Scientist: The target is the late embryogenesis abundant protein LEA-2 subgroup domain-containing protein from a Candidatus Bathyarchaeota archaeon.

Its sequence: MPKFDIAEIEMPDVKYISYNITLSKTLLITFNFTNPYNAALTVKGFSGRVFCYEHKVFLGNFSLTKESVILPPRKSIALTLILNYTDVGKRHLKSYHHEEEYVYVDLGFKIDIQGVTLQGNYTNFGPVPSVVDG

The starting nanobody, numbered sequentially along the chain: QVQLQESGGGLVQPGGSLRLSCIASGRTSNIKIVGWFRQVPGKERTFVSGINTFLNIRYYVNSVKGRFTISRDRAKNTVYLQMNSLKPEDTAVYYCAARLIFETDWYWGQGTQVTVSS

Colleague: All structures and binding effects here are computed predictions rather than measurements.

Scientist: What happens when the nanobody takes isoleucine 33 to methionine, arginine 58 to leucine and arginine 99 to leucine?

Colleague: Predicted affinity is about unchanged, so the starting design remains the baseline. Met33 touches target Ala7, as isoleucine does. Leu58 keeps the backbone hydrogen bond to target Gln119 and adds packing there, while binder Tyr60 loses its own. Leu99 gives up CDR3's salt bridges to target Asp5 and Glu8 and only grazes Ala7. Gains and losses may cancel.

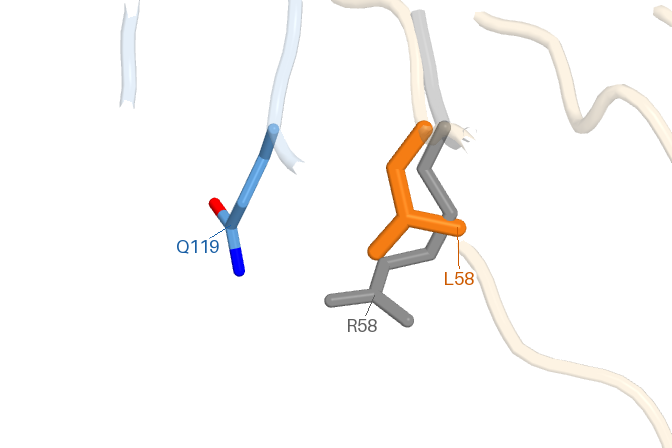
Arginine 58 to leucine beside target Gln119, with the old side chain gray, the new one orange and target residues blue. The close-ups each come from a single predicted structure, whose polar contacts are dashed; the text goes by what most predictions agree on, which may be fewer bonds.

Scientist: What about lysine 32 to isoleucine with tryptophan 106 to phenylalanine?

Colleague: Computed binding goes down sharply, and the nanobody has no reliable placement. In the baseline, its CDR1 Lys32 pairs with target Glu8, and its CDR3 Trp106 rests against Ala7. Removing the charge or shrinking the ring could be responsible.

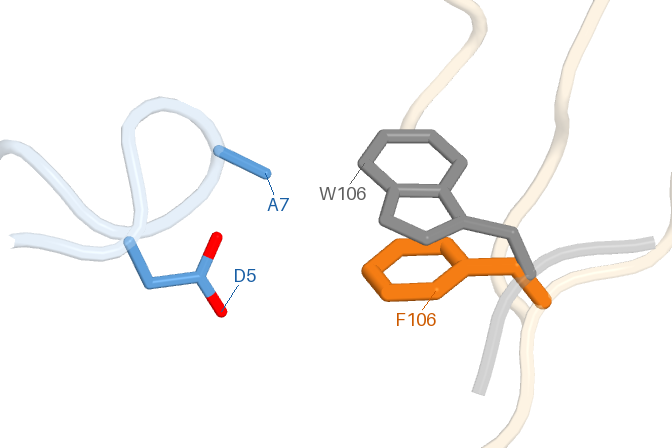
Tryptophan 106 to phenylalanine, overlaid on the earlier pose, with target Asp5 and Ala7.

Scientist: And lysine 32 to tyrosine with tyrosine 59 to leucine?

Colleague: That pair is predicted to weaken binding greatly, leaving the pose uncertain. The binder's Tyr59, in CDR2, hydrogen-bonds to the backbone of target Ile9 and nestles against Ile9, Val116 and Leu118. Leucine is hydrophobic but has neither ring nor hydroxyl. The Lys32 salt bridge is also removed, so the cause is ambiguous.

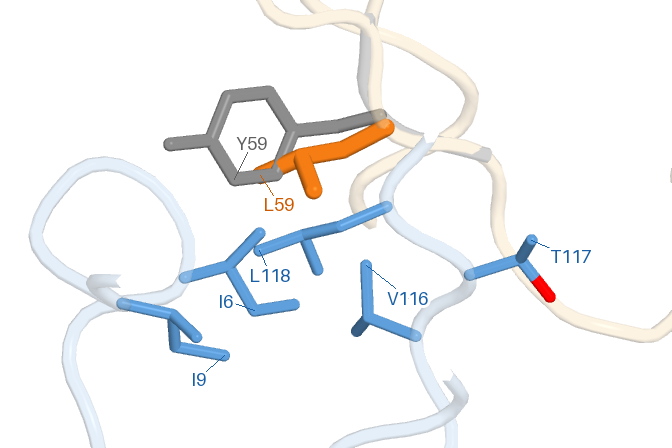
Tyrosine 59 to leucine, overlaid on the earlier pose, with target Ile9, Val116 and Leu118.

Scientist: How does CDR2 respond to asparagine 56 to aspartate and isoleucine 57 to threonine?

Colleague: The combination is computed to be very unfavorable, with no dependable complex. The original Asn56 only brushes target Gln119 and Gly120, while Ile57 leans on Leu118. A new charge and a smaller, more polar side chain may be poor company for that hydrophobic surface.

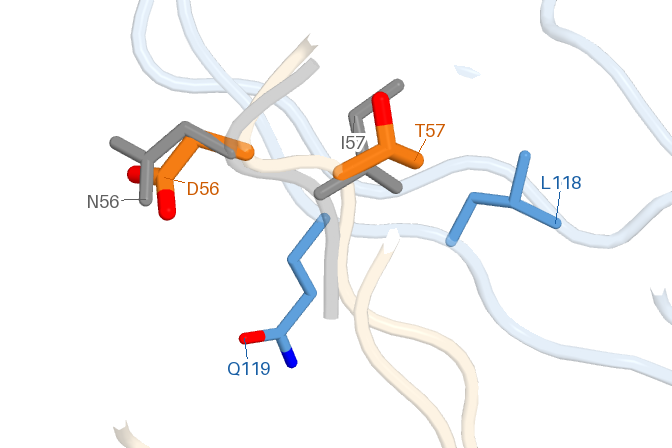
Isoleucine 57 to threonine and asparagine 56 to aspartate, with target Leu118 and Gln119.

Scientist: In CDR3, what of arginine 99 to phenylalanine and tryptophan 106 to leucine?

Colleague: Predicted affinity decreases steeply, and the docking becomes uncertain. Phenylalanine cannot replace the arginine's salt bridges to target Asp5 and Glu8, and leucine offers Ala7 less surface than tryptophan. The first candidate tolerates losing Arg99, so lost charge is probably not the whole explanation.

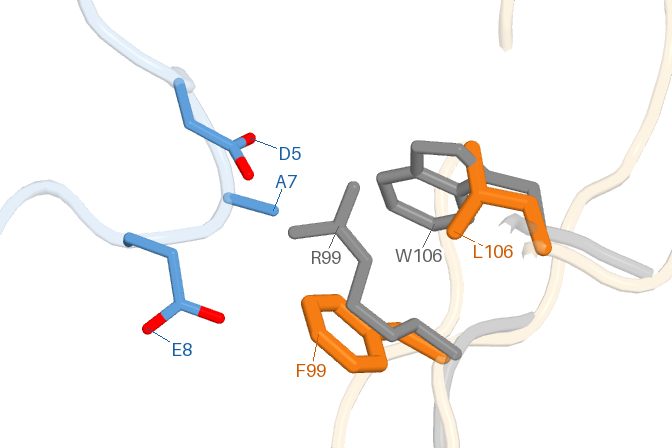
Arginine 99 to phenylalanine and tryptophan 106 to leucine, overlaid on the earlier pose, with target Asp5, Ala7 and Glu8.

Scientist: Suppose we pair arginine 58 to asparagine with arginine 99 to leucine.

Colleague: This is predicted to diminish binding substantially. Asn58 retains the backbone bond to target Gln119, Leu99 trades the salt bridges for packing against Glu8, and binder Phe47 gains contact with Ala7. The first candidate also has Leu99, so its Leu58 or Met33 may supply compensation missing here.

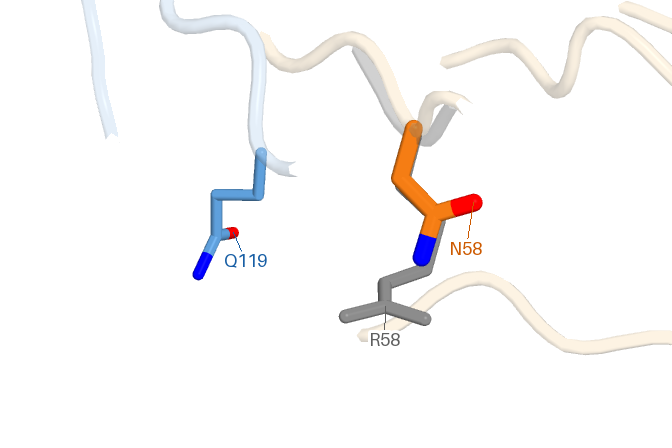
Arginine 58 to asparagine, with target Gln119.

Scientist: How about arginine 58 to leucine, tyrosine 59 to phenylalanine and arginine 99 to isoleucine?

Colleague: Computed binding goes down a long way, without a trustworthy pose. Phe59 keeps the ring but lacks the hydroxyl, the likely partner for target Ile9's backbone. Ile99 also removes the salt bridges, so the hydroxyl's importance remains an inference.

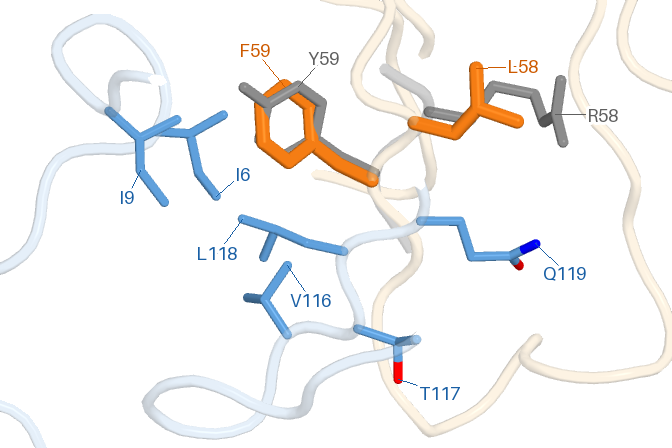
Tyrosine 59 to phenylalanine and arginine 58 to leucine, with target Ile9, Val116, Leu118 and Gln119.

Scientist: What comes of arginine 99 to tyrosine with tryptophan 106 to methionine?

Colleague: Predicted affinity decreases. Tyr99 lies against target Ile6 and Ala7 instead of pairing with the acidic residues, while Met106 loses tryptophan's contact with Ala7 and finds no lasting replacement. A flexible chain may cover this helix less well than a broad ring.

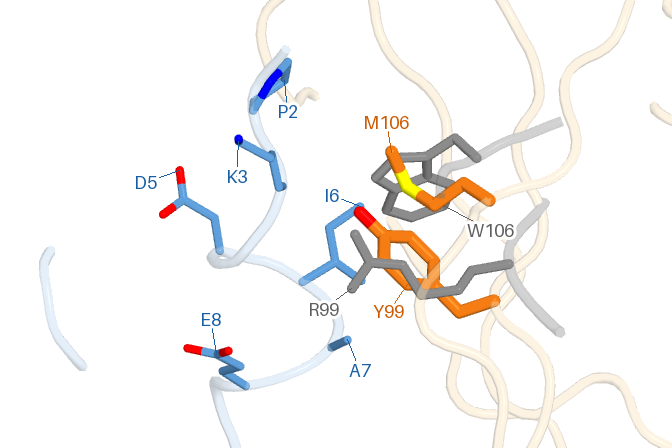
Arginine 99 to tyrosine and tryptophan 106 to methionine, with target Asp5, Ile6, Ala7 and Glu8.

Scientist: And tyrosine 59 to lysine alongside arginine 99 to tyrosine?

Colleague: These are predicted to weaken binding severely, and no convincing arrangement emerges. Besides the lost Arg99 salt bridges, lysine would bring a charge to where the tyrosine ring meets target Ile9, Val116 and Leu118, which is likely costly.

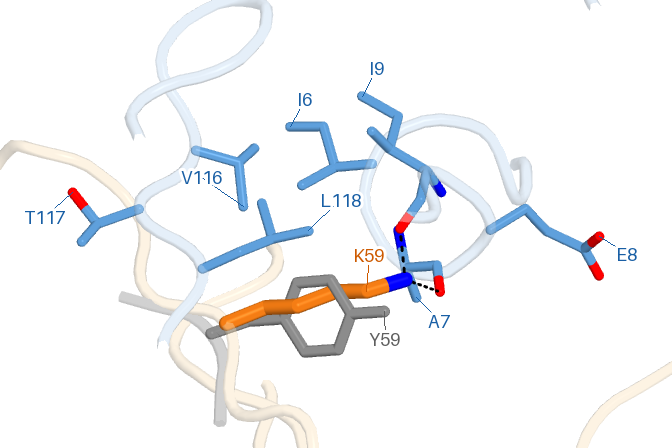
Tyrosine 59 to lysine, with target Ile9, Val116 and Leu118.

Scientist: What if tyrosine 59 to lysine comes with isoleucine 57 to valine and arginine 99 to threonine?

Colleague: The trio is computed to be strongly unfavorable, again with an unresolved pose. Lys59 presents the same mismatch, valine has less reach toward target Leu118, and threonine cannot form salt bridges. Any of these could contribute.

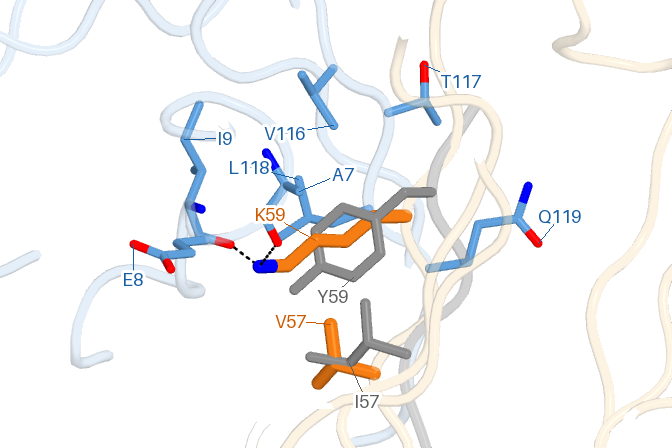
Tyrosine 59 to lysine and isoleucine 57 to valine, with target Ile9, Val116 and Leu118.

Scientist: Take lysine 32 to proline, isoleucine 57 to leucine and tyrosine 59 to arginine.

Colleague: Computed binding goes down heavily, and the placement is unreliable. Proline removes the pairing with target Glu8 and constrains CDR1, leucine reshapes the side chain facing Leu118, and arginine brings charge to Tyr59's hydrophobic neighbors. Their effects cannot be separated.

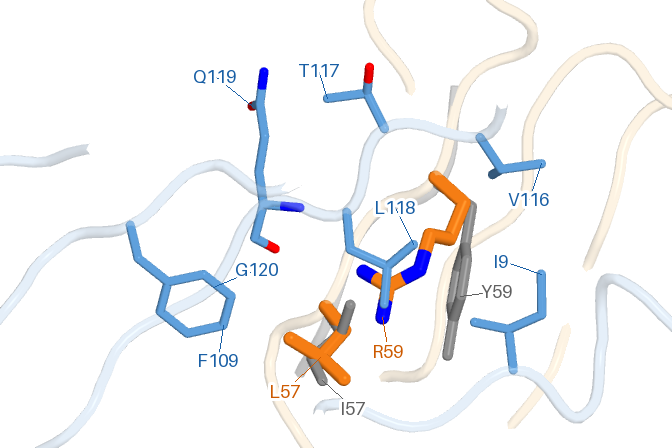
Tyrosine 59 to arginine and isoleucine 57 to leucine, overlaid on the earlier pose, with target Ile9, Val116 and Leu118.

Scientist: What about isoleucine 57 to leucine with tyrosine 59 to tryptophan?

Colleague: They are predicted to diminish binding markedly, with no credible pose. Tryptophan is aromatic, but it is bulkier and places its hydrogen-bond donor differently, so it may not fit against target Ile9 and Val116 as tyrosine does. Leu57 could share the blame.

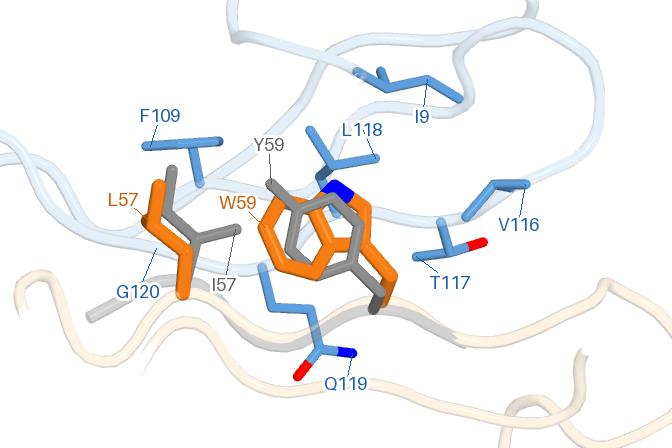
Tyrosine 59 to tryptophan and isoleucine 57 to leucine, overlaid on the earlier pose, with target Ile9, Val116 and Leu118.

Scientist: How does arginine 58 to leucine fare with arginine 99 to tyrosine?

Colleague: Predicted affinity increases, and this candidate becomes the baseline. Leu58 keeps the backbone bond to target Gln119 and adds packing, while Tyr99 exchanges salt bridges for contact with Ala7. Binder Lys32 gains a hydrogen bond to Ala7's backbone and a salt bridge to Glu10. The new contacts apparently outweigh the losses, which include binder Tyr60's packing against Gln119 and binder Asn62's bond to target Asp112. Tyr99 also appears in weaker candidates, so its context seems to matter.

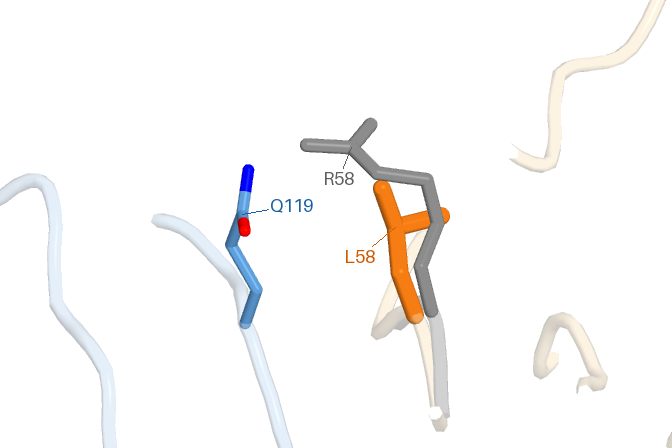
Arginine 58 to leucine, with target Gln119.

Scientist: From there, what do isoleucine 33 to phenylalanine, isoleucine 57 to phenylalanine and threonine 104 to lysine do?

Colleague: Together they are predicted to boost binding, and all carry into the new baseline. Phe33 reaches target Ile6 as well as Ala7. Phe57 leaves Leu118 for Met11, Phe109, Gly120 and Tyr122, a largely nonpolar patch suited to a ring. Position 104 has no persistent contact either way. Elsewhere in the binder, Tyr60 regains Gln119, Tyr99 hydrogen-bonds to Glu8, and Trp106 picks up Ala7. Broader packing is a plausible cause, though no mutation is isolated.

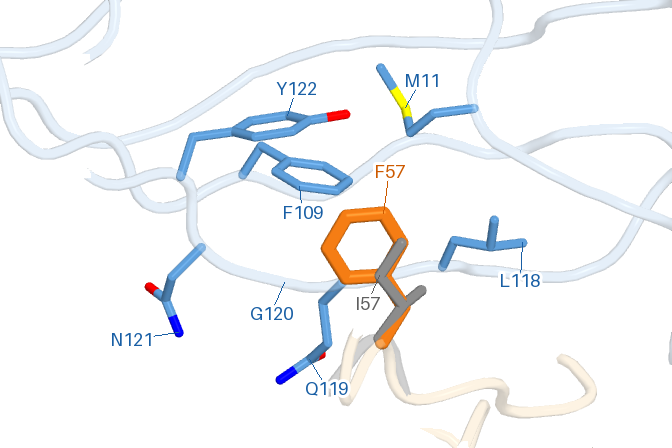
Isoleucine 57 to phenylalanine, with target Met11, Phe109, Leu118, Gly120 and Tyr122.

Scientist: What about valine 34 to isoleucine and tryptophan 106 to tyrosine?

Colleague: Computed binding stays roughly level, so neither is retained. Neither side chain at 34 engages the target steadily. Tyr106 preserves tryptophan's hydrogen bond and packing with target Asp5 but loses Ile6 and Ala7. Binder Asn62 gains bonds to target Asp112 and the Gly115 backbone, while Lys32 loses its bond to Ala7, possibly an even trade.

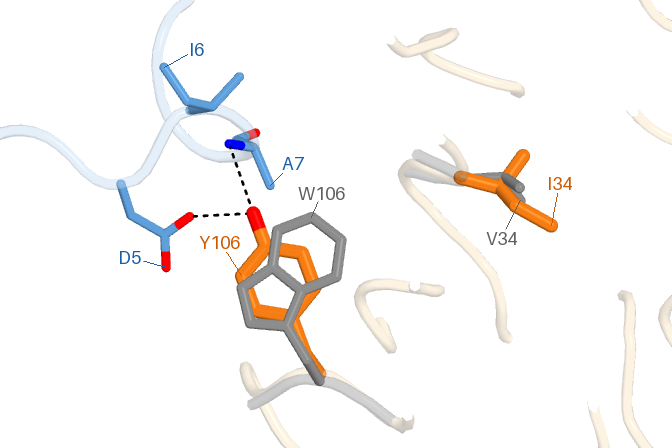
Tryptophan 106 to tyrosine and valine 34 to isoleucine, with target Asp5, Ile6 and Ala7.

Scientist: And leucine 55 to serine with tryptophan 106 to tyrosine?

Colleague: That pair is predicted to strengthen binding, and both join the baseline. Tyr106 again holds target Asp5 while releasing Ile6 and Ala7, and position 55 in CDR2 has no stable target contact before or after. The contacts do not explain the gain. Comparison with the previous candidate points to Ser55, or to keeping Val34, perhaps through loop shape.

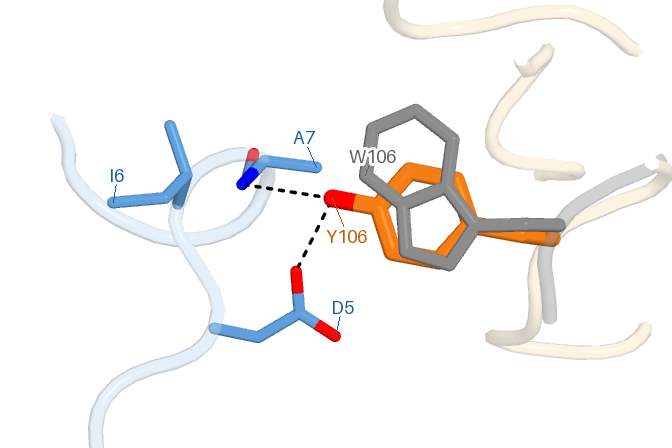
Tryptophan 106 to tyrosine, with target Asp5, Ile6 and Ala7.

Scientist: Which design comes out best overall?

Colleague: That last candidate, with a confidently modelled interface and far stronger predicted binding than the start. It carries Phe33, Ser55, Phe57, Leu58, Tyr99, Lys104 and Tyr106.

Its sequence: QVQLQESGGGLVQPGGSLRLSCIASGRTSNIKFVGWFRQVPGKERTFVSGINTFSNFLYYVNSVKGRFTISRDRAKNTVYLQMNSLKPEDTAVYYCAAYLIFEKDYYWGQGTQVTVSS

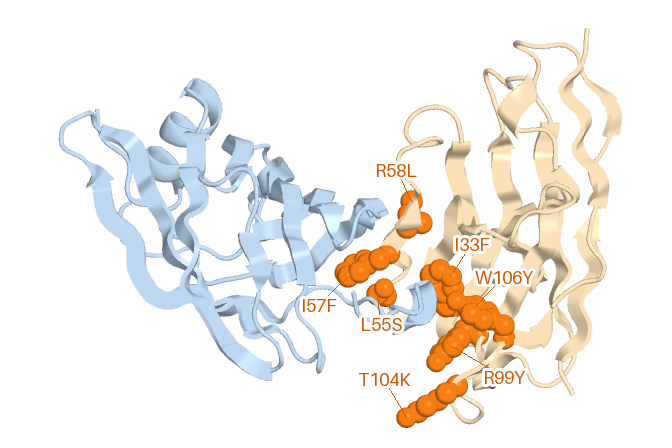
The final complex, with the target pale blue, the binder pale orange and side chains that differ from the start as orange spheres.

Scientist: So what does this target want from a binder?

Colleague: The predictions favor pairing along its strand, with the backbones of binder Leu58 and Tyr60 bonded to target Gln119 and Thr117, and framework Asn62 and Lys65 also holding Thr117. Beside that, they favor Tyr59 for hydrophobic packing plus a bond to target Ile9's backbone, and a ring at 57 for the patch around target Met11, Phe109 and Tyr122.

Around the target's short helix, they favor aromatic side chains: binder Phe33 and Phe47 against Ile6, Tyr99 covering Ala7 and bonding to Glu8, and tyrosine or tryptophan at 106 bonding to Asp5. Binder Lys32 supplies a positive charge for target Glu10, while the original Arg99 salt bridges appear dispensable.

They argue against replacing Tyr59 or Lys32, making positions 56 and 57 more polar, or putting a nonaromatic side chain at 106. Each warning rests on combined mutations, so it is less certain for any one position alone.